The target is a tail fiber assembly protein from Enterobacterales.

Target sequence: AGAWPENAASVSDEVMAVYSQYPPKEKMLGTDKNGYPVWVDIPALSAKQLVAQAGQMQRELRTEAESEICWRQDAVDSGIASAEEINALAEWKKYRVLLMRVDISKAPDIEWPVKYE

Starting binder sequence: SMLDRIVQRRLREMRRAFSGTKDLRRRIKILRKFIRFLRRMLKKVKDPELRRRIRSKIQLSQMLIRMFQEALQ

The predicted pose of the binder on its target:
């Protein structure tokens, strides 16, 4: 702040050269107490936070699968489903089963099932 | 990736223009143009890693603009 006006061009040349590059390993862009850019450590997540994050992901994926299943099941029940819709329904149901078998307590070492597309 | 290469080329072009002037008002204009480009790229890019790098470049550009605006007051 104090030296900004006099040396702004020179300081910003150095700032640009350093901080426009790819971050160093395990670092991200931050701001120091004076407003200058600085490389900071990426925060580590605790085991509990990692399990919570995985649980949230599992719920989101389940909700998506249930939505894709629901309307295709309606089409089948109504007798108007296409062959593609019947096949996709089977694949989404398989995906949902595999998804519910995921053990999130093993986060971050989780193998997520491959989503039907 | 192709989108990554496009971003890297534009970064190099921005840096050349930036280093080619010491005028802080010109530098603000250069950075604002770059931010507009980066925001357009965020509409296209889906790769989380590339998105993080783009947001970091926007953040850096905004920090520099604020520095220059304070210096010009």
């Amino acid at each position: 702040a104090g030296a900004w006006p006099e040396n702004a061009a020179s300081v910003s040349d150095e700032v640009m050269a350093v901080y426009s590059q790819y971050p160093p390993k395990e670092k991200m862009l931050g701001t120091d107490k004076n407003g200058y850019p600085v490389w900071v450590d990426i925060p580590a997540l605790s085991a509990k936070q990692l399990v919570a994050q995985a649980g949230q992901m599992q719920r989101e994926l389940r909700t998506e699968a249930e939505s894709e299943i629901c309307w295709r099941q309606d089409a089948v029940d109504s007798g108007i489903a296409s062959a593609e819709e019947i096949n996709a329904l089977a694949e989404w149901k398989k995906y949902r089963v595999l998804l519910m078998r995921v053990d999130i307590s093993k986060a971050p070492d989780i193998e997520w099932p491959v989503k039907y597309e | 990736s192709m989108l990554d290469r496009i971003v890297q080329r534009r970064l190099r072009e921005m840096r050349r223009a930036f280093s080619g002037t010491k005028d802080l008002r010109r530098r603000i204009k250069i950075l604002r143009k770059f931010i507009r480009f980066l925001r357009r790229m965020l509409k296209k890019v889906k790769d989380p890693e590339l998105r993080r790098r783009i947001r970091s470049k926007i953040q850096l550009s905004q920090m520099l603009i604020r520095m220059f605006q304070e210096a010009l007051q």

All structures and outcomes here are computational predictions, and none has been tested in the lab.

## Trial 1: position 27

R27->N ranks far worse than the starting design, and the variant has no reliable pose. From the binder's second helix, R27 forms a salt bridge with target D13 and hydrogen bonds to target S12 and the backbone of A9. Asparagine is neutral and much shorter, so it probably can neither reach these partners nor complement the aspartate's charge.

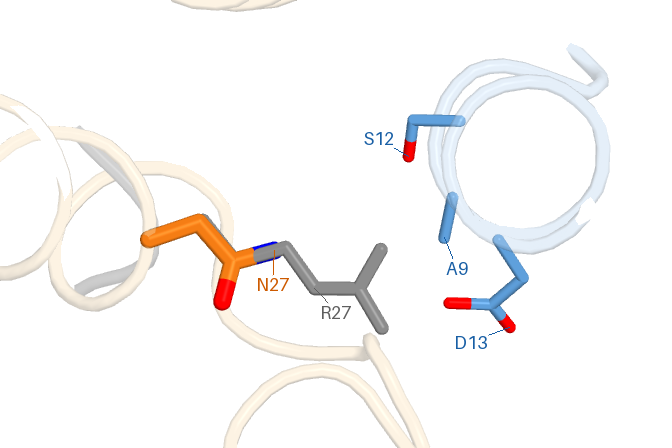
R27->N overlaid on the earlier pose beside target A9, S12 and D13, with the old side chain gray, the new one orange and target residues blue. Here and below, any dashes link polar atoms that lie close in one sampled model; the discussion ignores those that don't recur across predictions.

## Trial 2: position 52

R52->F outperforms the starting design in silico and becomes the running best. The arginine, on the third helix, has no lasting contact with the target, whereas phenylalanine packs against target M28. Methionine sits well against aromatic rings, so the gain plausibly comes from covering this nonpolar spot. Binder M63 also picks up a contact with target Y36.

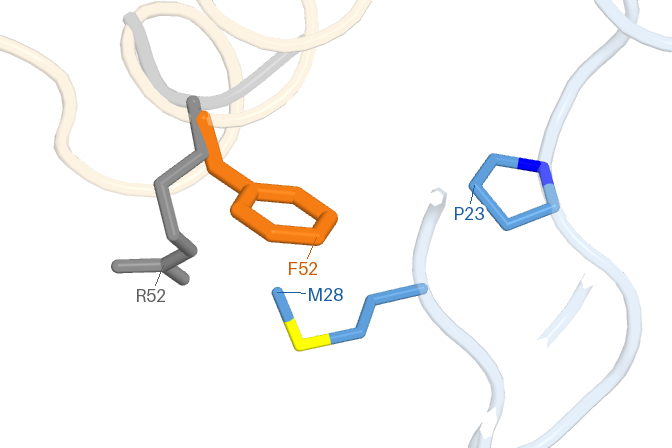
R52->F with target P23 and M28.

## Trial 3: positions 18, 59 and 67

F18->H + Q59->E + M67->I is expected to reduce affinity sharply, leaving no trustworthy pose. In the running best, binder F18 on the first helix rests on target S12 and M16. On the third helix, Q59 lies against target L29, and M67 against target W4 and Y36. The mutations bring a more polar ring, a charge beside a leucine and a stiffer, branched side chain, any of which could hurt.

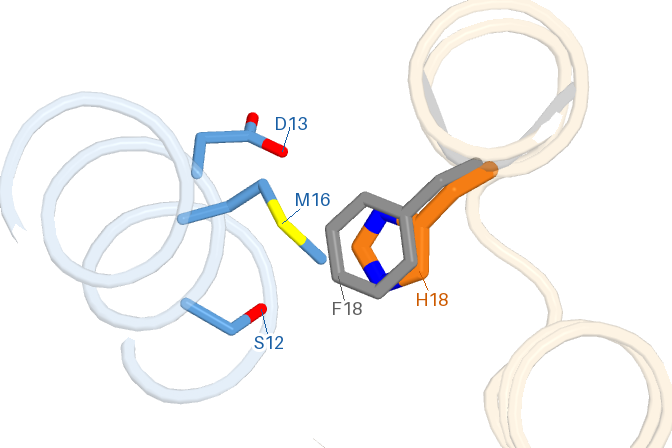
F18->H superimposed on the earlier pose, with target S12, D13 and M16.

## Trial 4: position 63

With M63->H, the design ranks far below the running best and cannot be placed on the target with confidence. Binder M63 lies across target T31, Y36 and P37. Methionine can bend to follow such a surface, while histidine's rigid, polar ring may be too awkward a shape for it.

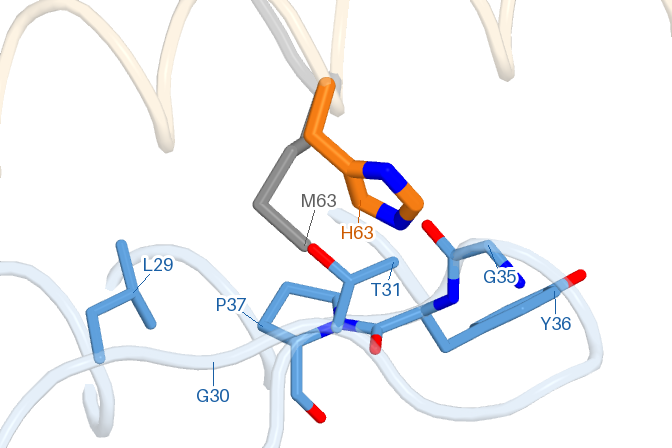
M63->H overlaid on the earlier pose, near target T31, Y36 and P37.

## Trial 5: positions 18, 27 and 56

F18->V + R27->K + S56->R is expected to give a much weaker binder, and its pose is uncertain. Valine offers less surface than binder F18 to target S12 and M16. Lysine keeps the positive charge facing target D13 but has fewer hydrogen bond donors than arginine. Binder S56 only grazes target L29, and a long arginine might crowd that spot. The three effects cannot be separated here.

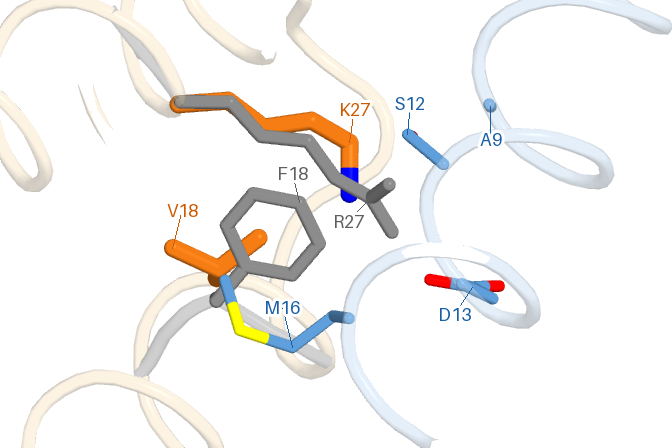
R27->K and F18->V placed on the earlier pose, with target A9, S12, D13 and M16.

## Trial 6: positions 15, 27 and 49

R15->V + R27->H + E49->V underperforms heavily in silico, with no dependable pose. Binder R15 packs on target M16 and hydrogen bonds to target S20, while binder E49 hydrogen bonds to target Y22. Valine side chains can make neither bond. Histidine is short and mostly uncharged, making it an unlikely substitute for arginine opposite target D13, though it need not be the only culprit.

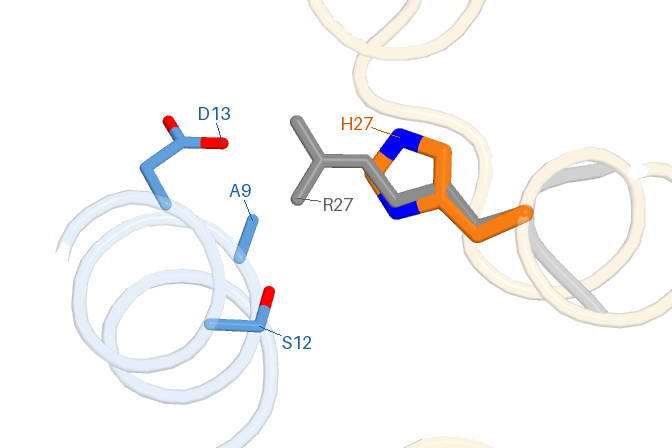
R27->H superimposed on the earlier pose beside target A9, S12 and D13.

## Trial 7: positions 49, 57 and 60

E49->M + K57->R + L60->F ranks far worse, and no convincing complex emerges. All three sit on the binder's third helix. Methionine gives up the hydrogen bond to target Y22, and arginine replaces a lysine that only brushes target S20. Binder L60 is tucked against target Y19, S20 and P37, where phenylalanine may be too bulky, but that mutation is not tested alone.

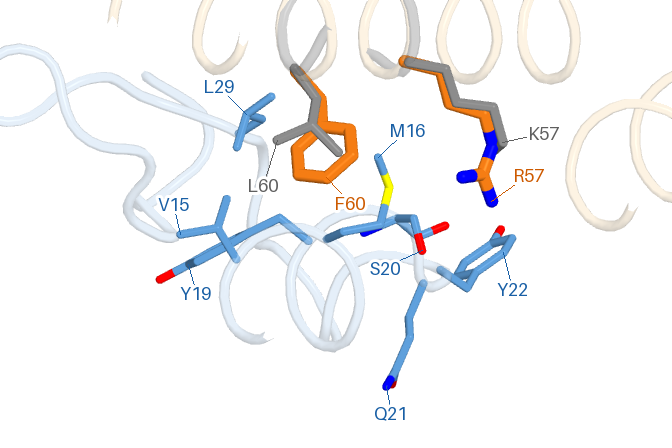
L60->F and K57->R overlaid on the earlier pose, among target residues including Y19, S20 and L29.

## Trial 8: position 70

E70->L leaves the ranking essentially unchanged and is not kept. Near the end of the binder's third helix, neither glutamate nor leucine makes steady contact with the target, so the added nonpolar surface has no partner. The contact between binder M63 and target Y36 disappears at no apparent cost.

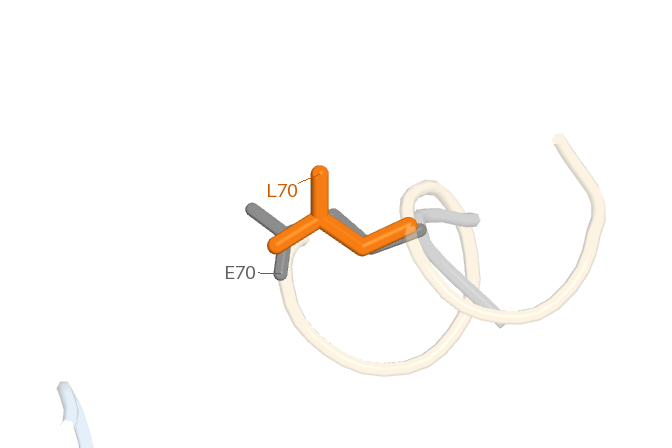
E70->L, with no target residue close enough to show.

## Trial 9: positions 14, 52 and 53

M14->G + F52->L + R53->F is expected to reduce affinity greatly, although the binder still docks. Glycine loses the packing of binder M14 on target M16 and may also loosen the first helix. L52 touches target P23 instead of M28, and F53 lies against target Q21 as well as the Y22 that arginine touches.

Elsewhere, binder K57 and Q59 gain contacts with target S20 and the L29 backbone, while the E49 hydrogen bond to target Y22 and the L64 packing on target V15 vanish. Uncovering the target's M16 and M28 is a plausible cause of the drop, but no mutation is isolated.

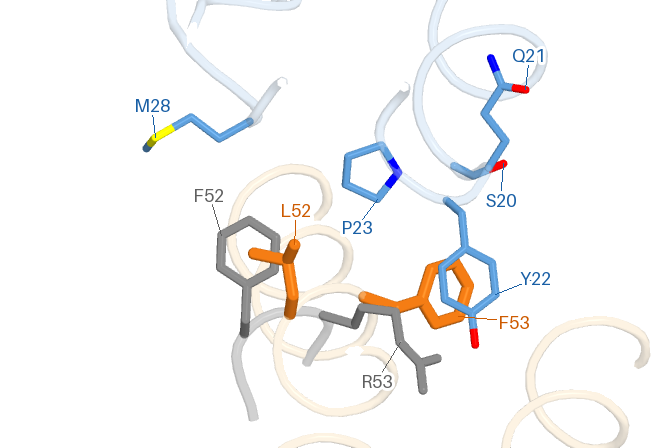
R53->F and F52->L with target Q21, Y22, P23 and M28.

## Trial 10: position 38

L38->A ranks worse than the running best. This second-helix position has no steady target contact with either side chain, and the small shifts elsewhere, such as binder K57 settling against target S20, do not explain the result. Perhaps the leucine helps hold the binder's own helices together.

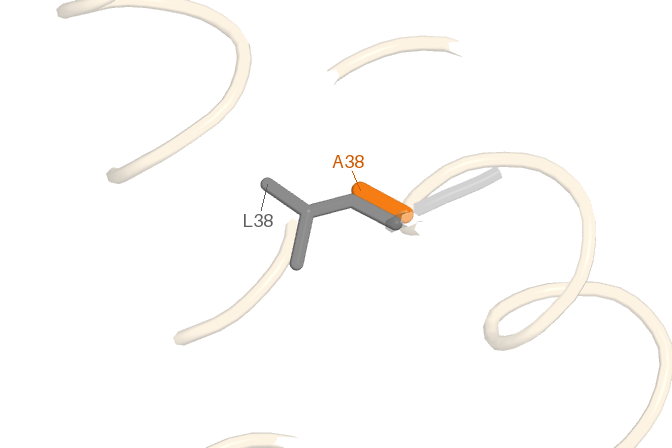
L38->A, with no target residue near enough to be drawn.

## Trial 11: positions 18, 49 and 70

F18->H + E49->Q + E70->K is expected to make a weaker binder. Where phenylalanine packs on target S12 and M16, histidine only skims S12 and D13. Binder Q49 loses the hydrogen bond to target Y22, and K70 just reaches target W4. Binder R15 also loses its bond to target S20, and new packing by binder L11 and L64 does not appear to compensate.

Since a pose survives with H18 here, that mutation alone probably does not account for the larger loss in trial 3.

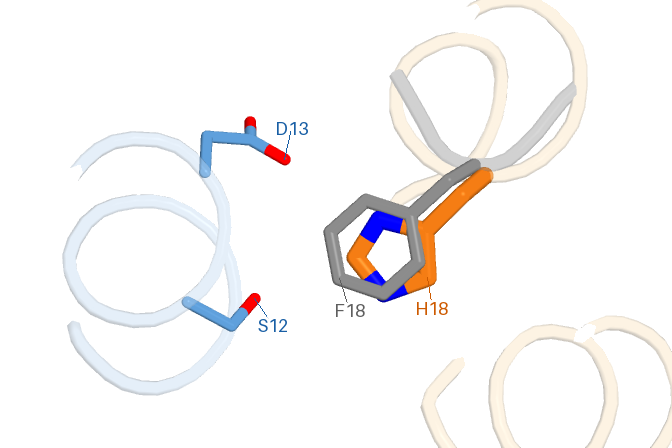
F18->H with target S12 and D13, the earlier binder superimposed on the new pose.

## Trial 12: position 27

R27->M ranks far worse and yields no reliable pose. Methionine is long and flexible enough that it might preserve the packing on target A9, but it cannot form the salt bridge with target D13 or replace arginine's hydrogen bonds. Together with the asparagine result, this suggests that the position needs a positive charge as well as reach.

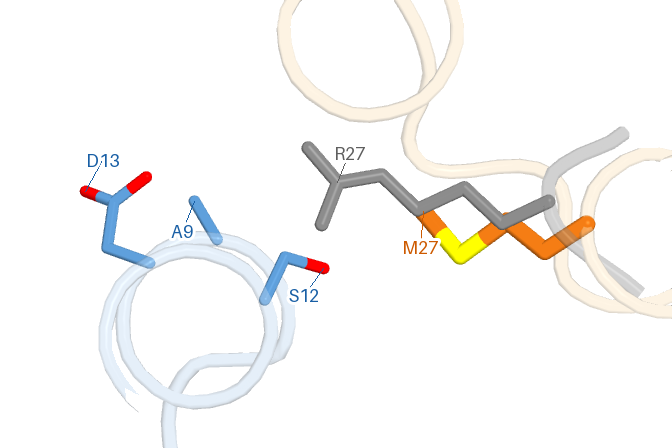
R27->M beside target A9, S12 and D13.

## Trial 13: position 49

E49->D performs about as well as the running best in silico, so glutamate stays. The shorter aspartate still hydrogen bonds to target Y22, suggesting that either carboxylate will serve. Binder Q59 gains a bond to the backbone of target L29 and binder M63 lets go of target Y36, with no net effect.

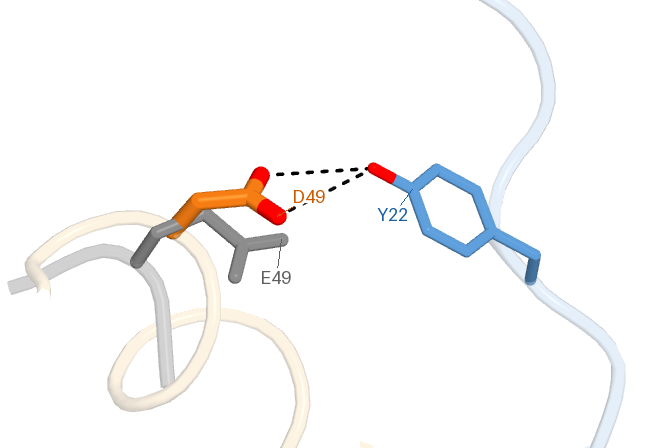
E49->D with target Y22.

## Trial 14: position 18

F18->R is expected to weaken binding drastically, and the variant finds no confident placement. One might imagine arginine pairing with nearby target D13, but it replaces the flat, nonpolar ring covering target S12 and M16. This single mutation suggests that the site prefers hydrophobic packing, in line with the poor showing of variants carrying the polar histidine or the smaller valine.

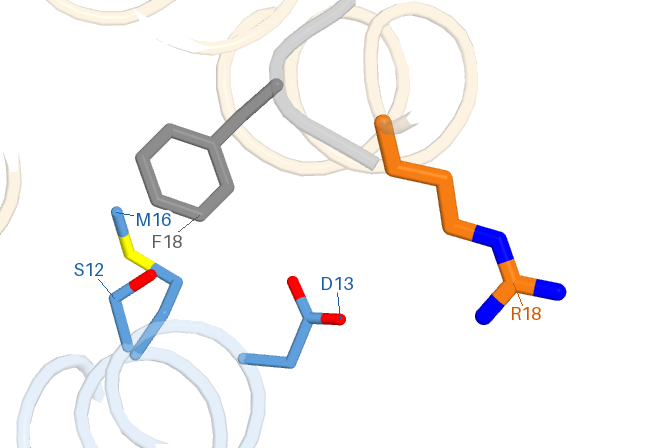
F18->R overlaid on the earlier pose, with target S12, D13 and M16.

## Trial 15: position 22

K22->R makes no real difference to the ranking and is not carried forward. From the loop between the binder's first two helices, both side chains pack on target A9 and form a salt bridge with target D13. Arginine adds hydrogen bonds to target S10 and the E6 backbone, but these may be too exposed to water to add much.

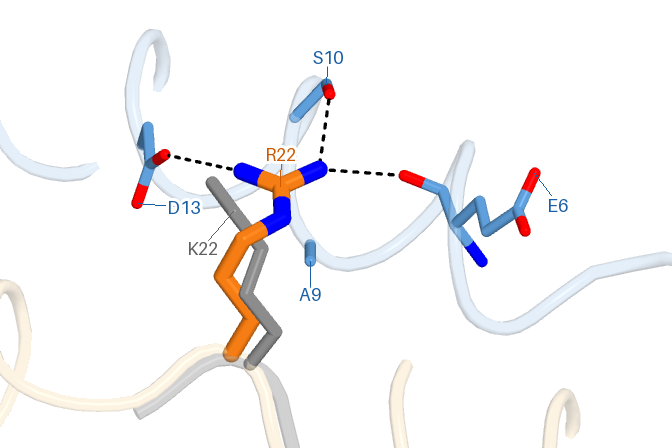
K22->R with target E6, A9, S10 and D13.

## Trial 16: position 53

R53->Y is expected to enhance affinity, and it joins F52 in the new running best. Tyrosine keeps arginine's packing on target Y22 and adds a hydrogen bond to the backbone of target S20. Its neighbors engage more too: binder F52 reaches target P23, K57 bonds to the backbone of target Y19, and the E49 backbone bonds to target Y22. A ring tipped with a hydroxyl seems well suited to this stretch, which offers both an aromatic side chain and accessible backbone.

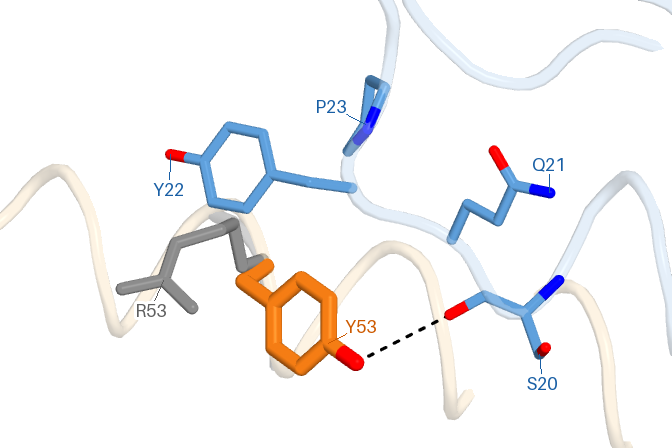
R53->Y with target S20, Q21, Y22 and P23, the earlier binder overlaid on the new pose.

## Trial 17: positions 27, 57 and 63

R27->K + K57->L + M63->T outperforms the running best in silico, and all three mutations are carried forward. Binder K27 drops the hydrogen bonds to target A9 and S12 but keeps the A9 packing and the D13 salt bridge. L57 still packs on target S20, without lysine's bonds to the Y19 and Q21 backbone. T63 touches only target P37, where methionine also reaches L29 and T31.

Elsewhere, binder D4 gains a hydrogen bond to target Y22 and binder Y53 packs on target S20 and Q21, while binder R15, E49 and L64 each give up an interaction. The contacts do not clearly explain the gain, and no single mutation can be credited. Lysine evidently can work at position 27, which shifts suspicion in trial 5 toward F18->V or S56->R.

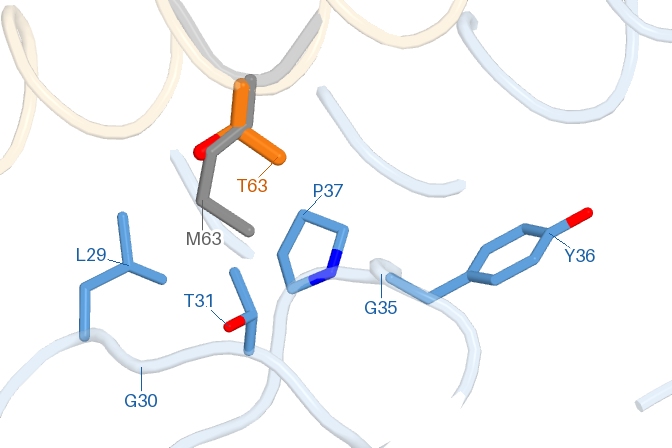
M63->T with target residues including L29, T31, Y36 and P37.

## Trial 18: positions 14, 49 and 67

M14->F + E49->I + M67->V ranks far below the running best, without a dependable pose. Binder M14, E49 and M67 pack on target M16, Y22 and Y36, respectively. Phenylalanine may crowd the first site, isoleucine removes a carboxylate at the second, and valine may fall short of the third. Both branched residues also favor helices less than those they replace. Which change matters most is unresolved.

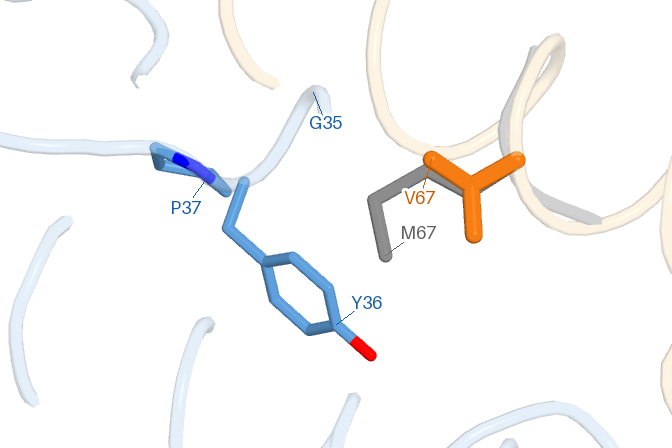
M67->V superimposed on the earlier pose, with target G35, Y36 and P37.

## What the predictions favor

The best design overall comes from trial 17 and carries R27->K + R52->F + R53->Y + K57->L + M63->T. It ranks far better than the start, and its interface is predicted with confidence.

Final binder sequence: SMLDRIVQRRLREMRRAFSGTKDLRRKIKILRKFIRFLRRMLKKVKDPELRFYIRSLIQLSQTLIRMFQEALQ

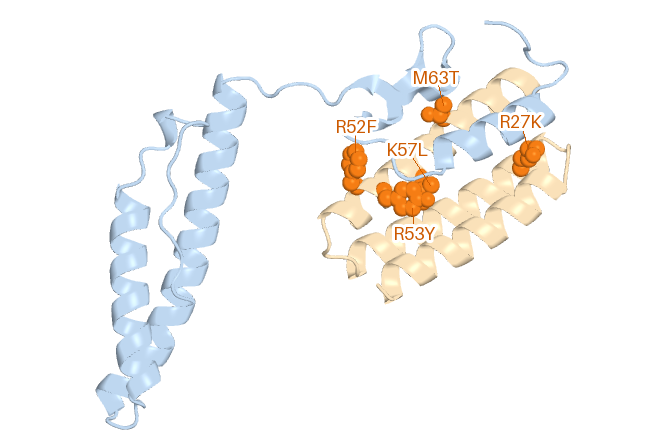
The final complex, with the target pale blue, the binder pale orange and side chains that differ from the start as orange spheres.

Opposite target D13, the predictions favor a long, positively charged side chain at binder position 27, either arginine or lysine. Around target M16, they favor phenylalanine at binder position 18 and, less certainly, methionine at 14. The clearest gains come from aromatics on the binder's third helix: F52 against target P23 and M28, and Y53 against target S20 to Y22.

Further along that helix, the best design uses leucines at 57 and 60 against target S20, and M67 against target Y36, though these are only varied in combinations. Binder position 63, over target P37, accepts methionine or, in the final combination, threonine. An acid at binder position 49 appears to suit target Y22, with the same caution that it is never removed on its own.

The changes to avoid, according to the predictions, are neutral residues at binder position 27, polar or charged ones at 18, histidine at 63, and trimming L38 to alanine even though it lies away from the interface.